# Reshaping a minibinder for a histidine kinase

The target, from a histidine kinase of an unclassified Thioclava: MKASETSNLLLVDPARELPSSLKEISGQAIQVLQYDQITAQKMVKLRPELVLAPLLSERFDILDLAKRLEEFGFTGKLRAYSRPLPNISAIRQEVRAAHPQLDFDIFTLPVDEFRDN

The starting minibinder, 91 residues long: NGGEISLKNFSEEEKATLEAFKEAYSKYGEDYEKIYRELKKRIPEMNEYEFEFYAMLFYRRIFKSEEERREHYRKVLKALEKYEEEAKAAQ

In silico complex, binder last:
């Protein structure tokens, strides 16, 4: 039987319960780090193709993470997830303008994905 | 351009909200609960997550250290918890 193909995925700061749609991704080959554990050595060793992170967390915002990833030579995909905000398109454009070497995108999940009520 | 982001892609309403945050900060300092209440008066539909986002924009423009920004974000979260507790007690 052929083994399933997987991406090298890094989840950053999923300290809270993952949104329901992200649980389907977690069955892949995944590494999990808190923001402060991200080092140049870790990035070279892990070589993630995709970094998935919340837009905001207690330890960082997405611009802090983008800067750190660039400083460590990351050239892959950075994907942020967030609760609904009226200005997601503007956020996407501002982060891409600040970090043009990253393949950045951001998406919102419905409020019930975060089990807020 | 004094910060890492330009805000060029933000609407005039969003920029005005950030300016309202700056004005409230100059008045109340780090009393983020009073800042939140002030902004809610002007923008009743603003929720706590949106406030957190504007707080992030504000402190990225005035705090250069990740550690300082992280500390202020924690203060914002604590203030919102206090606001929620007071709102429940008033019911």
């Amino acid at each position: 039987m052929k083994a399933s193909e997987t991406s090298n995925l890094l989840l950053v700061d999923p300290a809270r319960e993952l949104p329901s749609s992200l649980k389907e991704i977690s069955g892949q080959a995944i590494q999990v780090l808190q923001y402060d554990q991200i080092t140049a050595q870790k990035m070279v060793k892990l070589r993630p193709e995709l970094v998935l992170a919340p837009l905001l967390s207690e330890r960082f915002d997405i611009l802090d993470l983008a800067k750190r990833l660039e400083e460590f030579g990351f050239t892959g995909k950075l994907r942020a997830y967030s609760r609904p905000l009226p200005n997601i398109s503007a956020i996407r454009q501002e982060v891409r303008a600040a970090h043009p070497q990253l393949d950045f995108d951001i998406f919102t999940l419905p409020v019930d994905e975060f089990r807020d009520n | 351009n004094g910060g890492e982001i330009s805000l060029k892609n933000f609407s005039e309403e969003e920029k005005a909200t950030l300016e309202a945050f700056k004005e409230a900060y100059s008045k109340y300092g780090e009393d983020y609960e009073k800042i939140y209440r002030e902004l809610k008066k002007r923008i009743p539909e603003m929720n706590e997550y949106e406030f957190e986002f504007y707080a992030m924009l504000f402190y990225r423009r005035i705090f250069k250290s990740e550690e300082e920004r992280r500390e202020h974000y924690r203060k914002v979260l604590k203030a919102l918890e206090k606001y929620e507790e007071e709102a429940k007690a008033a019911q």

The target's site mixes hydrophobic side chains (Leu56, Leu85, Ile91) with acidic ones (Asp36, Asp61, Asp64, Glu94). The binder meets it with an N-terminal loop and, chiefly, helices 3 and 4.

All structures and outcomes here are computed, not measured. Each variant is built on and compared with the template, the best design so far.

## F53T and L77F

The binder's Phe53, in helix 3, rests on the target's Leu85, Asn87 and Ile91; Leu77, in helix 4, grazes Glu58. Does this variant enhance binding? Yes, predicted binding improves, and it becomes the template.

Thr53 hydrogen-bonds to the target's Asn87, while Phe77 covers Arg16 and Leu56 through Glu58. The ring plausibly fills underused space, though either replacement could be responsible.

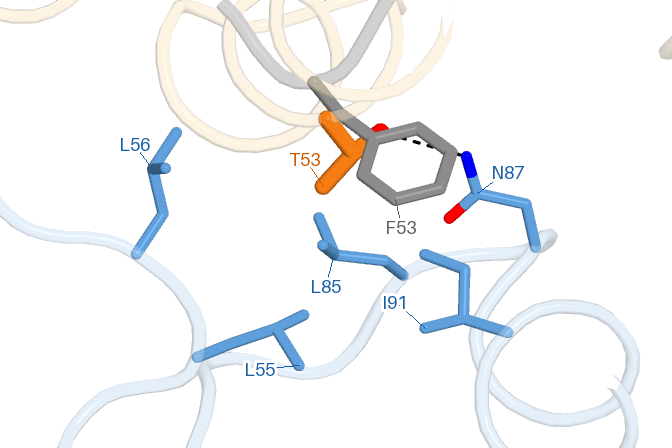
F53T near Leu85, Asn87 and Ile91, with the old side chain gray, the new one orange and target residues blue. In every panel, a dashed line is a polar contact in that particular model; the description keeps to bonds found in a majority of the models.

## E14Q, M56L and R70Q

The binder's Glu14, in helix 1, touches the target's Asn87; Met56 contacts Leu56, Asp61 and Ile91; Arg70 pairs with Asp36. Would these replacements tighten or loosen the grip? Loosen it greatly, the prediction says.

Gln14 bonds to the target's Pro86 backbone, but the new leucine reaches only Asp61 and Gln70 loses the salt bridge. Both losses may matter.

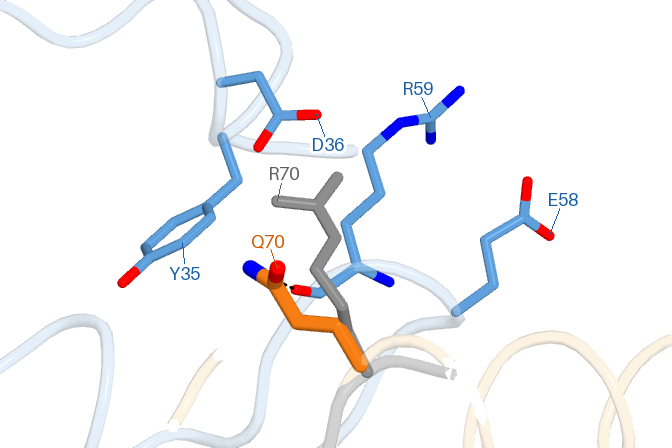
R70Q near the target's Asp36 and Arg59.

## F10H and E50R

Phe10, in the binder's loop, nestles against the target's Ala90, Ile91 and Glu94; Glu50 touches Pro86. Does this variant weaken or strengthen the association? It is predicted to weaken it.

Arg50 adds contact with the target's Leu85, but His10 merely brushes Ala90. A smaller, polar ring probably suits this patch poorly.

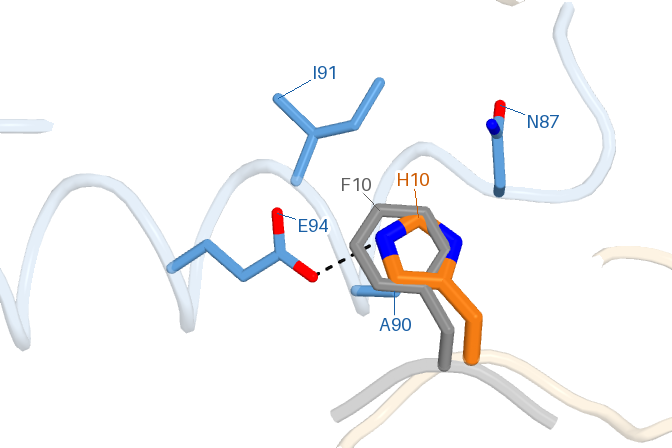
F10H beside the target's Ala90, Ile91 and Glu94.

## F10L and Y73I

Phe10 changes again, alongside the binder's Tyr73, which lies along the target's Leu56–Asp61 loop and hydrogen-bonds to Asp61. Does this damage the interface? Yes, modelled binding suffers.

Leu10 keeps only the target's Ala90, and Ile73 only Leu56. Hydrophobicity alone seems not to replace the rings' reach or the tyrosine hydroxyl.

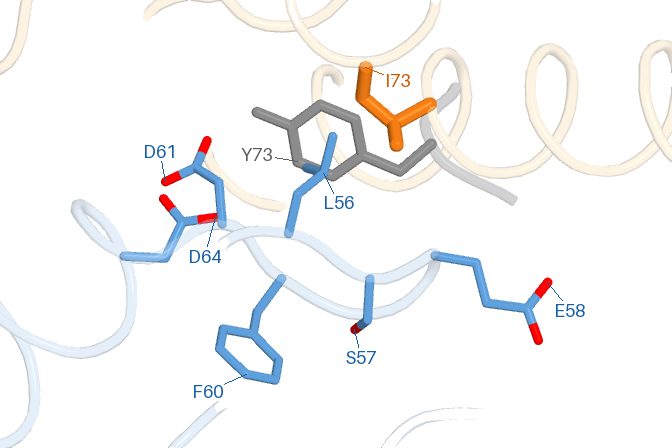
Y73I beside the target's Leu56, Phe60 and Asp61.

## E14S and T53Q

The binder's Glu14 and Thr53 both meet the target's Asn87. How do these replacements alter the interaction? They leave its predicted strength about the same, so the template stays.

Both new residues hydrogen-bond to Asn87, and Gln53 reaches the target's Leu85. Lost loop bonds to the target's Glu94 may offset these gains.

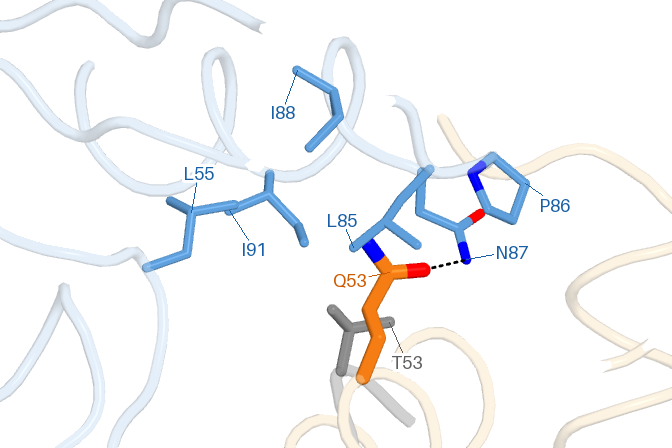
T53Q among the target's Leu85, Asn87 and Ile91.

## I5V and E84A

The binder's Ile5 touches the target's Leu63 and Glu94; Glu84 pairs with Arg16 but sits near Glu17. Does this variant enhance binding? No, computed binding is essentially unaltered.

Val5 loses the target's Leu63. Ala84 sheds an attraction and a repulsion together, which may cancel.

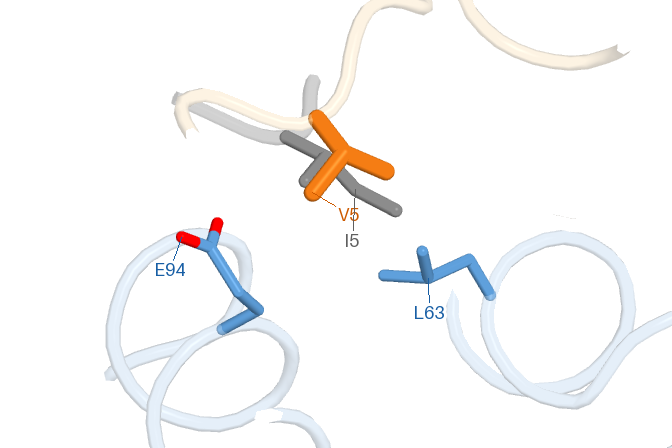
I5V near the target's Leu63 and Glu94.

## L7Y and R60Y

The binder's Leu7 makes a backbone hydrogen bond to the target's Glu94; Arg60, in helix 3, forms salt bridges with Asp61 and Asp64. Would tyrosines tighten or loosen the grip? The predicted grip loosens sharply.

The binder can no longer be placed reliably, so its contacts are unknown. Removing the positive charge beside those aspartates is a plausible cause.

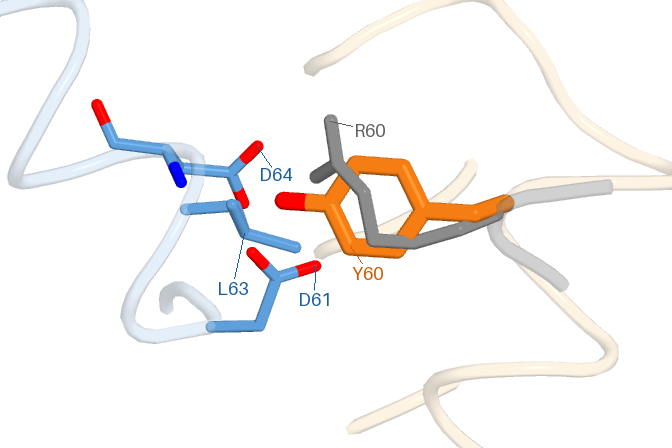
R60Y, laid onto the template's pose, near the target's Asp61, Leu63 and Asp64.

## E50M and T53E

The binder's Glu50 touches the target's Pro86, and Thr53 meets Asn87 and Ile91. Does this variant weaken or strengthen the association? Neither, by the prediction.

Met50 keeps the proline contact. Glu53 still bonds to the target's Asn87 and adds Leu85 and Pro86, suggesting room for longer side chains.

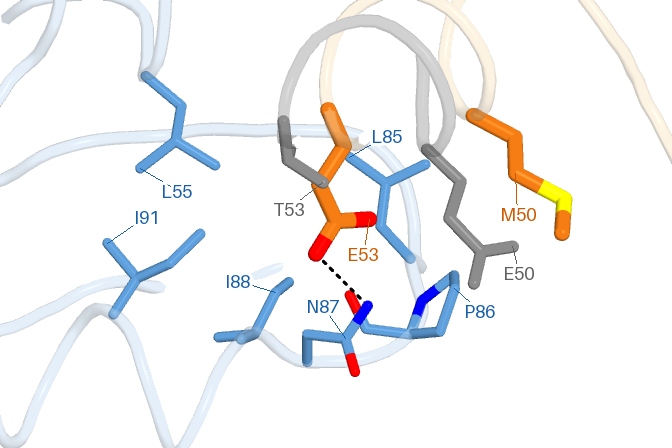
T53E and E50M near the target's Leu85, Pro86 and Asn87.

## R60W, E66Q and F77M

The binder's Arg60 pairs with the target's Asp61 and Asp64, Glu66 pairs with Arg68, and Phe77 covers Leu56 through Glu58. Does replacing them damage the interface? Yes, predicted binding suffers badly.

The binder shifts. Trp60 finds broad contact, including the target's Leu63 and Ile91, but those salt bridges vanish and Met77 has no stable partner. Extra packing apparently cannot cover the losses.

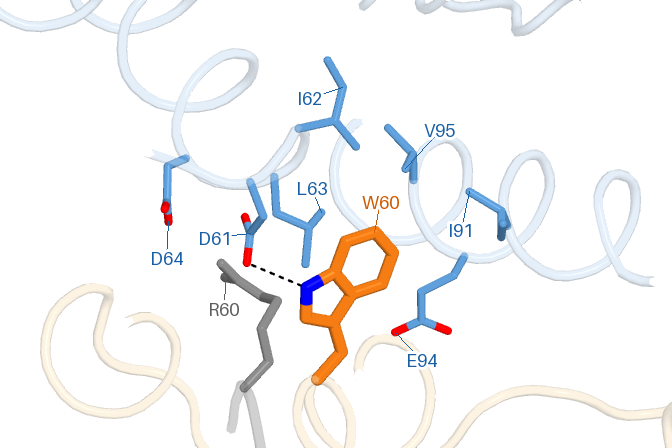
R60W among the target's Asp61, Leu63, Asp64 and Ile91.

## F10A, Y49D and M56Y

The binder's Phe10 and Met56 both touch the target's Ile91; Tyr49 contacts Arg16 and Arg83 and hydrogen-bonds to Glu17. How do these replacements alter the interaction? It is greatly diminished in the prediction.

No dependable arrangement emerges. Lost aromatic packing or crowding by the new tyrosine could be responsible.

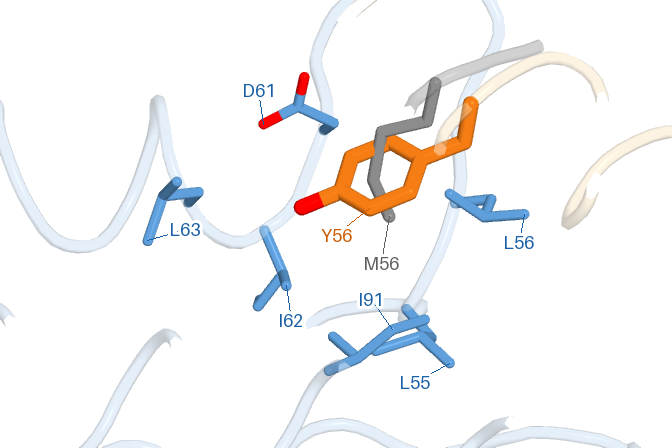
M56Y near the target's Leu56, Asp61 and Ile91.

## S6T, E14D and E66I

The binder's Ser6 bonds to the target's Glu94, Glu14 touches Asn87, and Glu66 engages Tyr35 and Arg68 close to Asp64. Does this variant enhance binding? No, modelled binding hardly changes.

Thr6 and Asp14 keep the same partners. Ile66 lies against the target's Tyr35, Phe60 and Asp64, perhaps trading its salt bridge for packing and less repulsion.

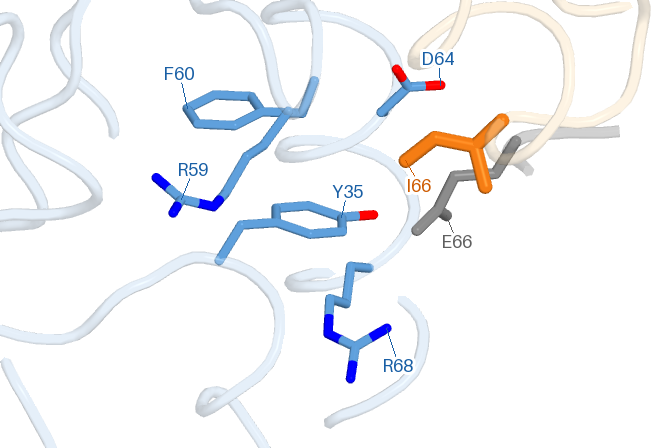
E66I beside the target's Tyr35, Phe60, Asp64 and Arg68.

## R70E, R74H and E84L

Along the binder's helix 4, Arg70 pairs with the target's Asp36, Arg74 skims Glu58, and Glu84 pairs with Arg16. Would these replacements tighten or loosen the grip? They are predicted to loosen it severely.

The binder's placement becomes uncertain. Glu70 would face the target's Asp36, probably turning attraction into repulsion.

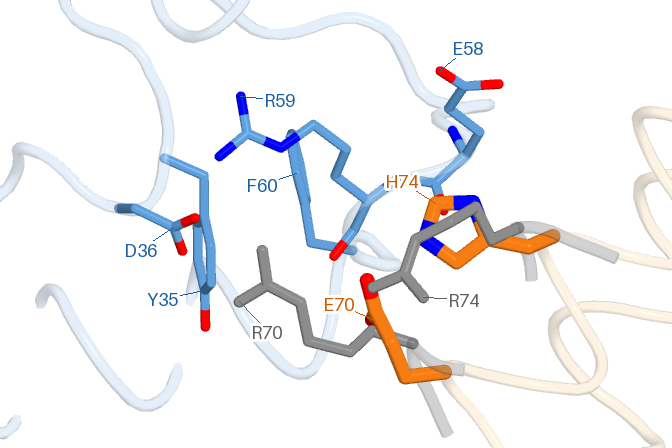
R70E and R74H near the target's Asp36, Glu58 and Arg59.

## N9D, E48Y and E66F

The binder's Asn9 hydrogen-bonds to the target's Glu94, Glu48 grazes Arg16, and Glu66 engages Tyr35 and Arg68. Does this variant weaken or strengthen the association? It weakens the computed association greatly.

Tyr48 bonds to the target's Arg83 and Phe66 finds the same partners as isoleucine did, while the binder's loop loses bonds to Glu94. The contacts don't single out a cause.

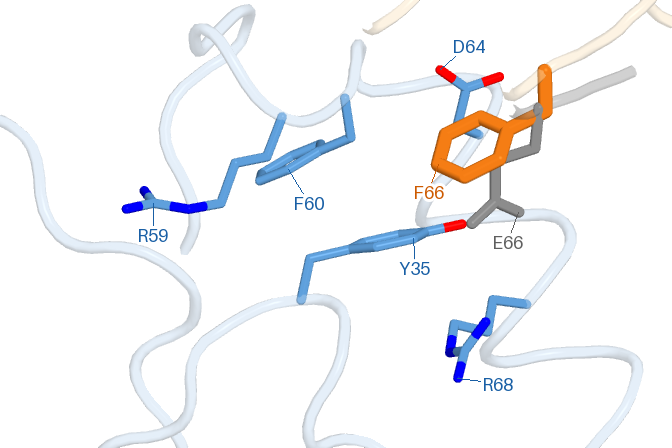
E66F beside the target's Tyr35, Phe60 and Asp64.

## E52D, R70V and Y73R

The binder's Glu52 and Arg70 form salt bridges with the target's Arg16 and Asp36, respectively; Tyr73 bonds to Asp61. Does this variant damage the interface? Yes, binding is expected to suffer.

Arg73 bonds to the target's backbone at Ser57 and Phe60, but Asp52 and Val70 make no salt bridges. The lost charge pairing may outweigh the new bonds.

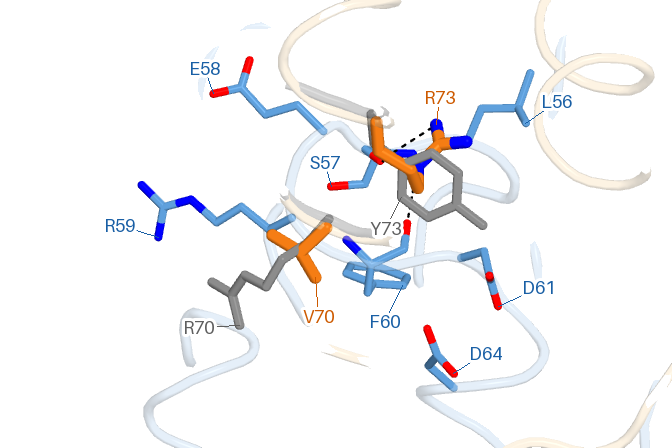
Y73R and R70V along the target's Ser57, Arg59, Phe60 and Asp61.

## N9D, E52K and T53F

The binder's Asn9 bonds to the target's Glu94, Glu52 pairs with Arg16, and Thr53 bonds to Asn87. How do these replacements alter the interaction? The predicted interaction is enhanced, and this becomes the template.

The restored Phe53 settles against the target's Leu56, Leu85 and Ile91, Asp9 makes a backbone hydrogen bond to Asn87, and Glu48 now pairs with Arg83. Lys52 makes little contact. Hydrophobic packing and the new salt bridge may outweigh the lost bonds.

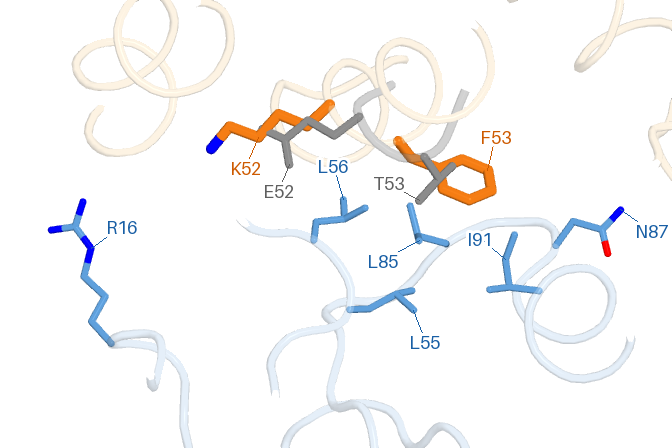
T53F and E52K near the target's Arg16, Leu56, Leu85 and Ile91.

## F77Y and K88W

The binder's Phe77 covers the target's Leu56 through Glu58, while Lys88 sits near the similarly charged Arg16. Does this variant enhance binding? Yes, modelled binding improves, and both replacements are kept.

Tyr77 hydrogen-bonds to the target's backbone at Leu56 and Ser57, and Trp88 lies against Arg16, Glu17 and Phe114. The hydroxyl, added packing and relief of repulsion may all contribute.

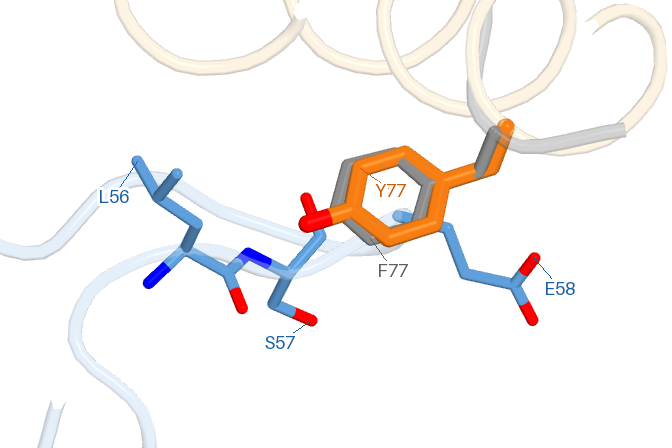
F77Y beside the target's Leu56, Ser57 and Glu58.

## What this target wants

The F77Y and K88W variant is the best overall, predicted to bind far better than the start. Its net replacements are N9D, E52K, L77Y and K88W.

Its sequence: NGGEISLKDFSEEEKATLEAFKEAYSKYGEDYEKIYRELKKRIPEMNEYEFKFYAMLFYRRIFKSEEERREHYRKVYKALEKYEEEAWAAQ

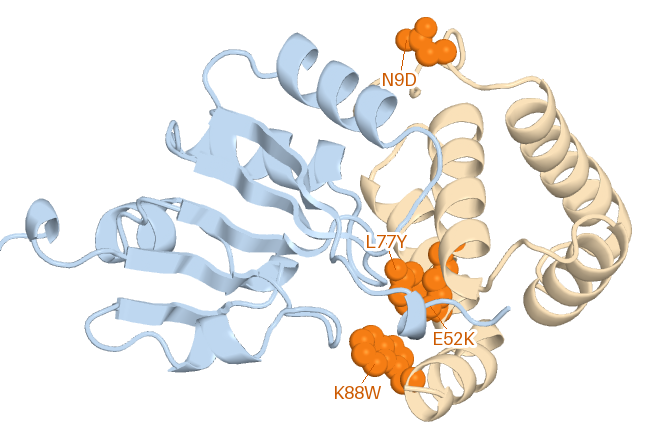
The final complex, with the target pale blue, the binder pale orange and side chains that differ from the start as orange spheres.

Replacements always came in groups, so lessons about single positions are inferences. The predictions favor arginines at binder positions 60 and 70, facing the target's Asp61, Asp64 and Asp36. They also favor aromatic residues on the binder: Phe10 by the target's Ala90, Tyr73 and Tyr77 hydrogen-bonding along the Leu56–Asp61 loop, and Trp88 by Arg16.

The binder's Phe53 and Met56 cover the hydrophobic patch around the target's Leu56, although position 53 also accepts polar side chains. Binder position 66 can take isoleucine, but its glutamine and phenylalanine variants fare badly.

The predictions argue against shrinking the binder's rings at 10, 73 and 77, replacing its Met56, and removing or reversing the positive charges that face the target's aspartates.